The target is an H-type lectin domain-containing protein from Fusarium, or possibly one domain of it. The site is a patch of beta strands with exposed aromatic side chains, bordered by loops, and the binder is a helical minibinder of 94 residues.

Target sequence: MEVNAKTYSQGHFEGTVWDTKHGSIGEVEAGKGVITRYADGRPTRFTFKTKFDRPPRLQITPLFIDPKSASKQFWIYHLAPSGDQAVDESGFYLKCYGETGLSIQSEYFATAIYTVGDD

Starting binder sequence: GLERQIKRLKRLSPIAKGISPLLKEAVELLIAQAKAIERGEPQEEILNIAREMLKENEEKEKKLPPKERKKSRKLRREVERELKKVEREQRKAQ

Backbone model:
């Protein structure tokens, strides 16, 4: 199983998961974004450039937290607006809670594998 | 199940939006937790986040004009009651 890069640029990667028996069996995307605590409580939306066939598995890595907030309790969590999915084929929502103005630079890694098993 | 509680919380959400973003957000967290309890997958931290939002709302409430402060306090107390109910349901499921 191999990952073939389709696009690479500053802070962003798109690739295809490929298998010699089955061809393209999935996609991956890594990107960056800022999770912001908005005063009105709205979530931050991250939009994939990849067109996933299903909601991908998602990993979030905080990269930088404002120094004033670094020593205090904060949370990162999924919460979509009513009627929306937290993670779908086109993107995901994240929220954070903590000090007023909390802003978290983050990396995400999204993975979807469409074929499971070889029968 | 938690269907009646989720229905009550869904009625509170638009009312809270007109009064306080923090109260609306707390209500949405309680809805999410009630649904998670139904799936057998409660998340411990959701109630902690909701409590912190209610504490922040109470502090901001003190700075509101009297009429708006009264509306916010009434709703906040109702959301606090719903939080305790979700907490009890979570303990029952464990």
């Amino acid at each position: 199983m191999e990952v073939n890069a389709k696009t690479y640029s500053q802070g962003h990667f798109e690739g295809t998961v490929w298998d010699t028996k089955h061809g393209s069996i999935g996609e991956v995307e890594a990107g960056k974004g800022v999770i912001t605590r908005y005063a009105d409580g709205r979530p931050t939306r991250f939009t994939f450039k990849t067109k996933f066939d299903r909601p991908p598995r998602l990993q979030i890595t905080p990269l930088f937290i404002d120094p004033k907030s670094a020593s205090k309790q904060f949370w990162i969590y999924h919460l979509a607006p009513s009627g929306d999915q937290a993670v779908d084929e086109s993107g995901f929502y994240l929220k954070c809670y903590g000090e007023t103005g909390l802003s978290i630079q983050s990396e995400y890694f999204a993975t979807a594998i469409y074929t499971v098993g070889d029968d | 199940g938690l269907e009646r509680q989720i229905k009550r919380l869904k009625r509170l959400s638009p009312i809270a939006k007109g009064i306080s973003p923090l109260l609306k957000e707390a209500v949405e967290l309680l809805i999410a937790q009630a649904k998670a309890i139904e799936r057998g997958e409660p998340q411990e931290e959701i109630l902690n986040i909701a409590r912190e939002m209610l504490k922040e709302n109470e502090e901001k409430e003190k700075k509101l004009p009297p009429k708006e402060r009264k509306k916010s306090r009434k709703l906040r107390r109702e959301v606090e009651r719903e939080l305790k109910k979700v907490e009890r349901e979570q303990r029952k499921a464990q």

Every structure and every change in binding here is computed rather than measured.

At the start, the binder's helix 3 lays Ile49, Glu52 and Met53 across the patch formed by target Trp75, Tyr77 and Tyr97. Binder Glu45 hydrogen bonds to Trp75, and binder Glu56 engages Tyr97 and target Arg37. From helix 2, Leu29 rests on target Tyr77 and Leu79, while Glu25 pairs with target Lys95. Each round makes one replacement in the incumbent, the best binder so far.

Introduced into the starting design, E52A produces a predicted gain in binding. On helix 3, the glutamate lies against target Trp75 and Tyr97, with a backbone hydrogen bond to the latter, and alanine keeps all of this. A methyl group seems to be enough here, perhaps sparing the cost of holding a carboxylate against aromatic rings. The Ala52 design becomes the incumbent.

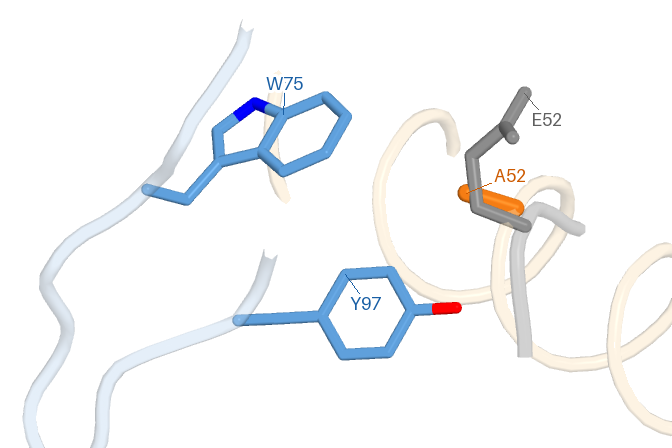
E52A beside target Trp75 and Tyr97, with the old side chain in gray, the new one in orange and target residues in blue. The close-ups each come from a single predicted structure, whose polar contacts are dashed; the text follows the consensus of the predictions, so the two can differ.

Following A52V, the binder is expected to hold the target far less tightly. Alanine fits against target Trp75 and Tyr97, whereas the valine variant yields no reliable model of the complex. I suspect that a beta-branched side chain is too bulky where the helix approaches the rings, but there are no contacts to check. Ala52 stays.

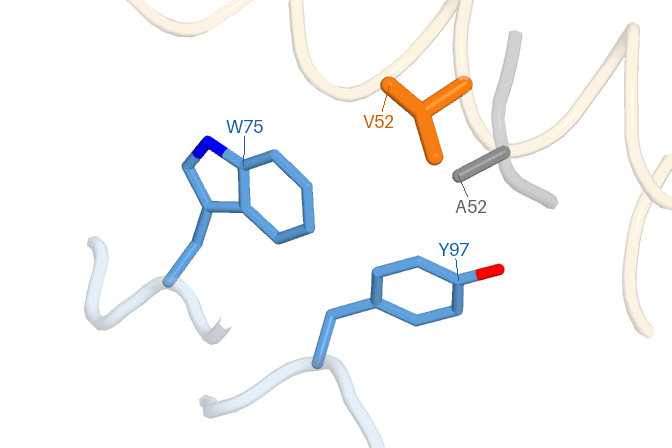
A52V with target Trp75 and Tyr97.

My reading of the prediction for L29W is that it greatly weakens binding. Leu29, on helix 2, nestles against target Tyr77 and Leu79, and with tryptophan there the binder cannot be placed with confidence. The indole may simply be too large for the space, and the leucine is retained.

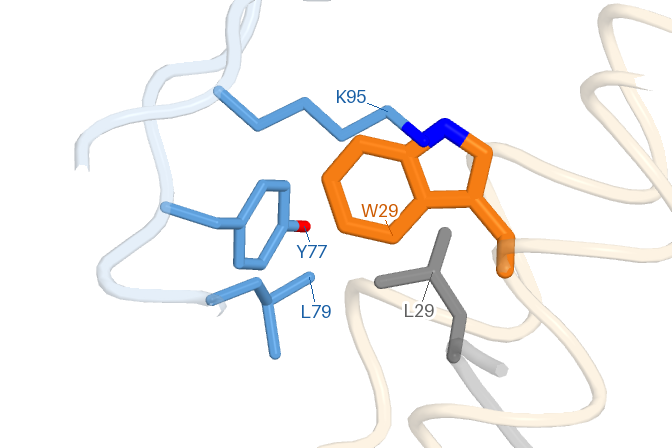
L29W with target Tyr77, Leu79 and Lys95.

In the next round, the I46Y variant outperforms the incumbent in modelled binding. Ile46, on helix 3, makes no consistent contact with the target. Tyrosine reaches across to pack against target Tyr77 and hydrogen bond to the backbone of target His78. A ring with a polar tip plausibly suits a spot where an aromatic side chain adjoins accessible loop backbone. Tyr46 is carried forward with Ala52.

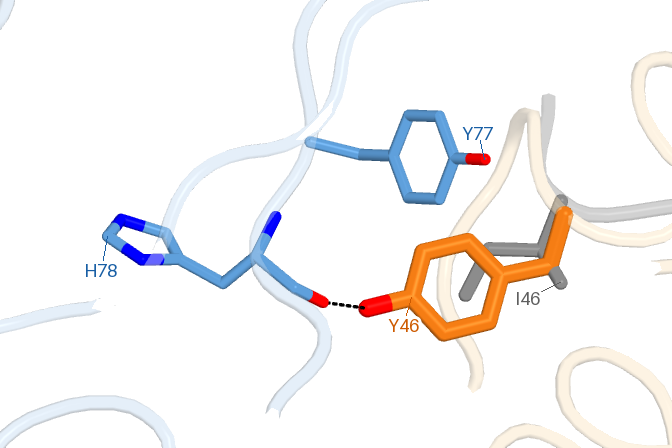
I46Y with target Tyr77 and His78.

For L22F, the computed call on binding is strongly unfavorable. Leu22, on helix 2, only grazes target Arg37 and Tyr97. Phenylalanine does pack against Tyr97, but the binder shifts. Its Glu25 trades target Gly41 for Tyr77 and Lys95 contacts, its Lys35 finds the backbone of target Ser82, and its Glu45 loses both hydrogen bonding and packing with target Trp75. The new contacts apparently do not repay the displacement, so Leu22 remains.

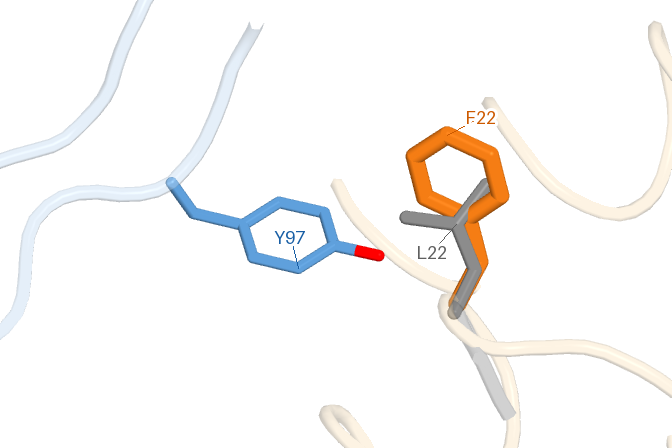
L22F near target Tyr97, with the old binder laid onto the new pose.

The binder with A32S is a weaker predicted hit than the incumbent. This helix 2 position lies at the fringe of target Leu79 with either side chain, so the contacts do not explain the result. Serine's lower helix propensity could contribute. The alanine is kept.

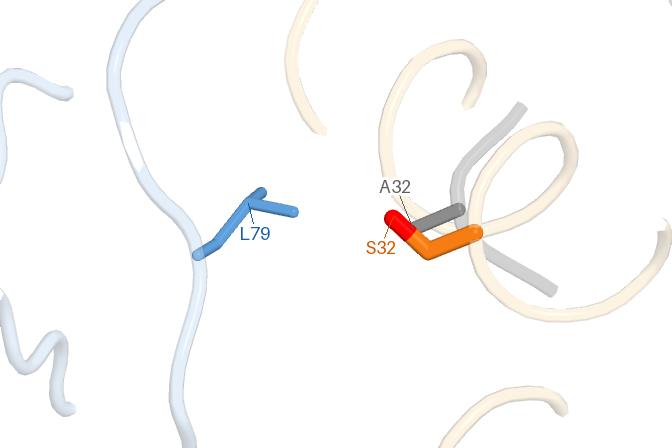
A32S with target Leu79.

Put into the incumbent, L29M produces a large loss in computed binding. Methionine still covers target Tyr77 and Leu79, as leucine does. However, binder Tyr46 loses its hydrogen bond to the target His78 backbone, and binder Glu45 no longer packs against target Trp75. Taken with the tryptophan result, this suggests that hydrophobicity alone is insufficient, and that leucine's particular shape helps seat the rest of the interface. Leu29 stays.

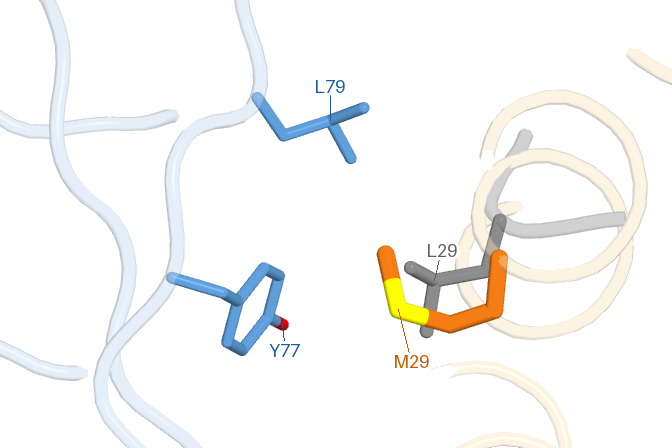
L29M with target Tyr77 and Leu79.

After E28H, the binder is predicted to bind less tightly. Glutamate and histidine alike only brush target Leu79 from helix 2. The replacement removes a negative charge and introduces a ring, but nothing in the contacts accounts for the decline. The incumbent keeps Glu28.

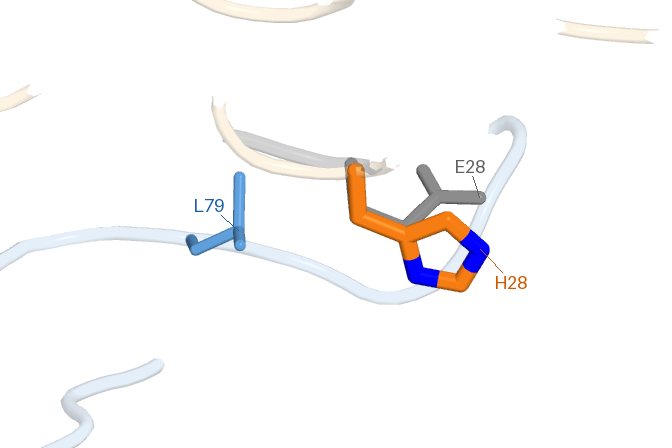
E28H with target Leu79.

My expectation from the model is that E45W weakens binding sharply. In the incumbent, Glu45 on helix 3 both lies against target Trp75 and hydrogen bonds to it. Tryptophan preserves the packing and gives up the bond. A carboxylate can accept a hydrogen bond from an indole NH, which a second indole cannot do in the same way, so the polar partner is probably what matters. The replacement is dropped.

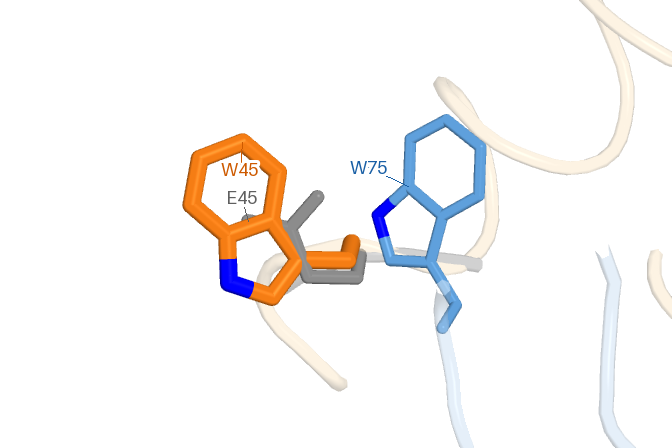
E45W with target Trp75.

The L22H variant's predicted binding falls far below the incumbent's. Where leucine skims target Arg37 and Tyr97, histidine packs against Tyr97 and forms a backbone hydrogen bond with it. The binder again moves: its Glu25 leaves target Gly41 and gains contacts with Tyr77, Lys95 and Tyr97, while its Glu45 lets go of target Trp75. Both rings tried here thus seem to engage Tyr97 at the expense of Trp75. Leu22 is retained.

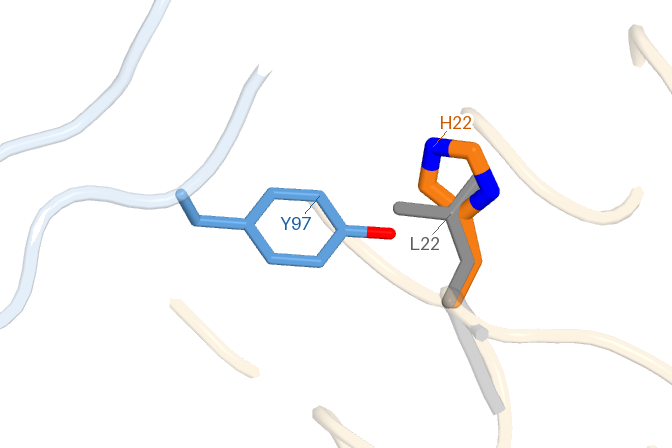
L22H near target Tyr97, with the old binder superposed on the new pose.

When M53W is evaluated, the predicted effect on binding is unfavorable. Met53, on helix 3, rests on target Tyr97. Tryptophan keeps that contact, extends to target Arg37 and Gly41, and hydrogen bonds to target Tyr77. Binder Glu25 also exchanges Gly41 for contacts with Tyr77 and Lys95. Yet binder Tyr46 stops packing against Tyr77, and binder Ile49 comes off Tyr97. The indole probably crowds out neighbors that were doing more useful work, and it is not kept.

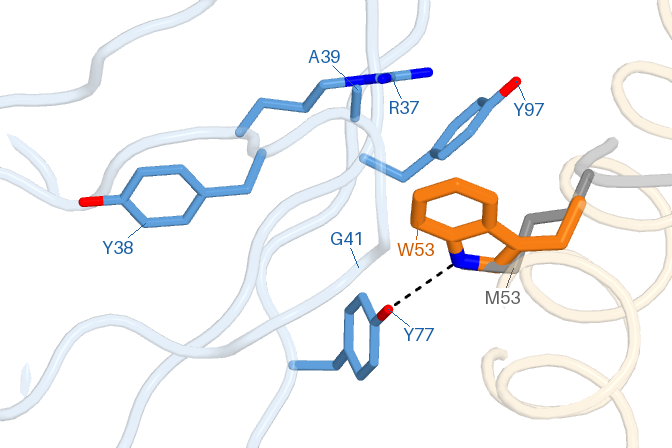
M53W among target Arg37, Tyr38, Ala39, Gly41, Tyr77 and Tyr97.

With M53I, the binder is a weaker computed hit than the incumbent. Isoleucine touches target Tyr97 just as methionine does, and binder Glu25 again leaves target Gly41 to hydrogen bond with Tyr77 and lie along Lys95. These changes offer no clear cause. Perhaps flexible, unbranched methionine fits this space more easily than either a branched side chain or a large ring. Met53 stays.

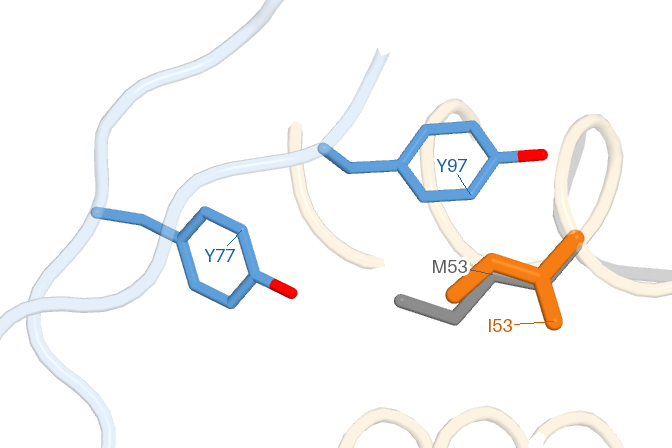
M53I with target Tyr77 and Tyr97.

Introduced into the incumbent, A52G produces a large predicted loss in binding. The backbone hydrogen bond to target Tyr97 survives, but the packing against Trp75 and Tyr97 disappears with the methyl group. New hydrogen bonds, from binder Glu25 to target Tyr77 and through backbone between binder Met53 and Tyr97, evidently do not compensate, and glycine may also loosen the helix. Alanine, which remains, appears to supply packing without the bulk of valine or the charge of glutamate.

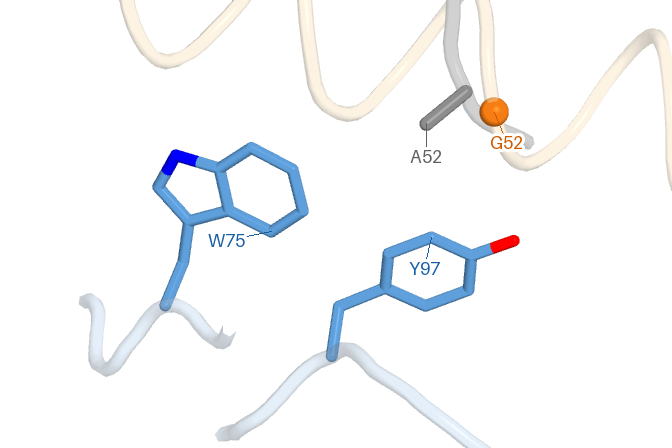
A52G with target Trp75 and Tyr97.

Following E25D, the modelled binder holds the target less tightly. The salt bridge from this helix 2 position to target Lys95 persists, but the shorter aspartate no longer touches target Gly41. Binder Tyr46 also loses its packing against target Tyr77, although binder Met53 gains contact with that ring and binder Glu28 with target Leu79. Glutamate's extra length may let the charges pair without disturbing the neighbors, and Glu25 is kept.

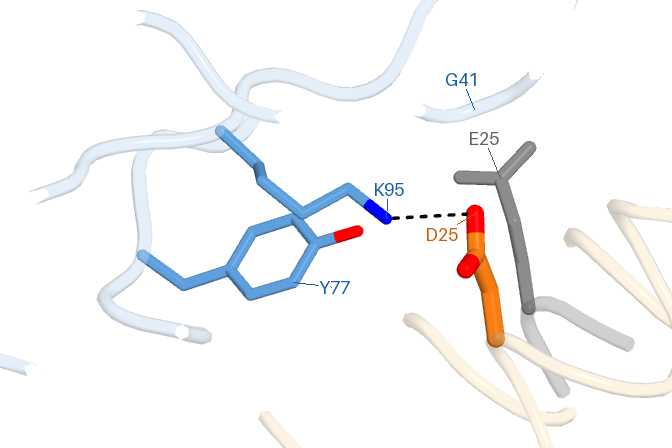
E25D with target Gly41, Tyr77 and Lys95.

Going by the prediction, my guess is that S13L strengthens binding. Ser13, on helix 1, has no lasting contact with the target, whereas leucine reaches Ser82 in a target loop. Binder Glu28 now settles against the same loop, packing with Leu79 and Pro81 and hydrogen bonding to the Ser82 backbone. The benefit may come both from the larger nonpolar side chain and from this closer engagement of Glu28. Leu13 joins the incumbent.

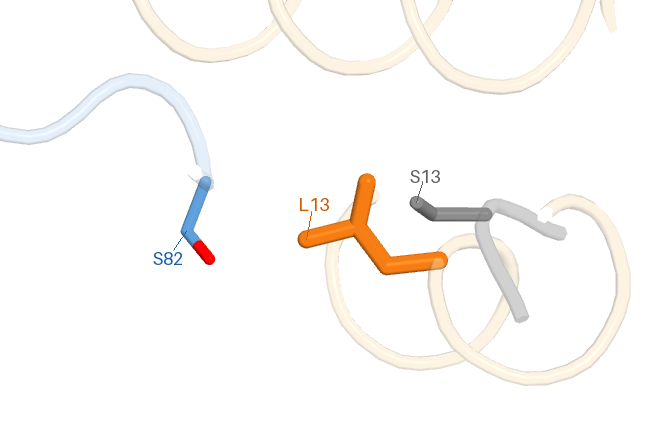
S13L with target Ser82.

The E25Q variant underperforms the incumbent in predicted binding. Glutamine touches target Gly41 but, being neutral, forfeits the salt bridge to target Lys95. Packing is also lost between binder Leu13 and target Ser82, binder Pro21 and target Asp40, and binder Glu28 and target Leu79. Since aspartate keeps the charge and glutamine the length, I infer that this position prefers both together. Glu25 stays.

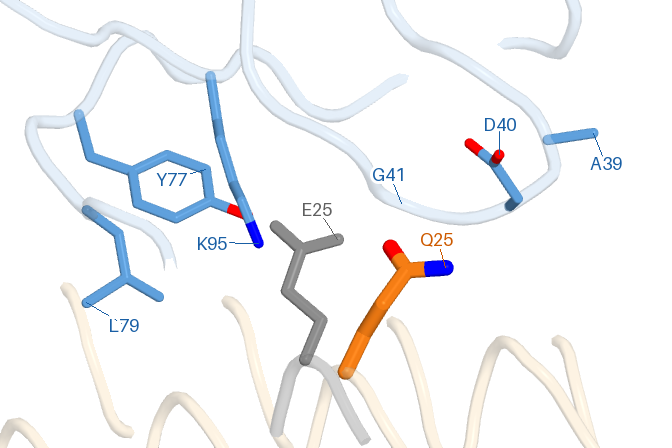
E25Q with target Ala39, Asp40, Gly41, Tyr77, Leu79 and Lys95.

The best design overall carries S13L, I46Y and E52A. It is predicted to bind far better than the start, and its interface is modelled with confidence.

Final binder sequence: GLERQIKRLKRLLPIAKGISPLLKEAVELLIAQAKAIERGEPQEEYLNIARAMLKENEEKEKKLPPKERKKSRKLRREVERELKKVEREQRKAQ

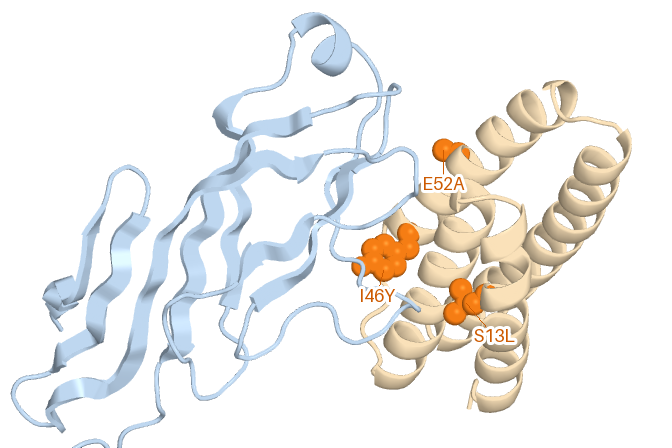
The whole final complex, with the target in pale blue, the binder in pale orange and the side chains that differ from the start as orange spheres.

What the predictions favor against this target is a close fit over its Trp75, Tyr77 and Tyr97. On the binder, that means a small alanine at 52, a flexible methionine at 53 and a leucine at 29, alongside Ile49, which spans the aromatic patch but is never varied. A tyrosine at 46 combines ring packing with a hydrogen bond to target backbone, and a leucine at 13 extends the interface to the target's Ser82 loop.

Around that center, the models favor binder glutamates: at 45 to hydrogen bond with target Trp75, at 25 to reach target Lys95, and at 28, which ends up against the Ser82 loop. Salt bridges from binder Glu56 to target Arg37 and from binder Lys35 to target Asp84 also line the rim, though no round tests them.

The predictions argue against phenylalanine or histidine at binder position 22, glycine or valine at 52, serine at 32, histidine at 28, and a shorter or neutral side chain at 25. Tryptophan fares worse at 29, 45 and 53, as do the seemingly mild methionine at 29 and isoleucine at 53. Added contacts appear to pay when they leave the existing fit over the aromatic patch intact.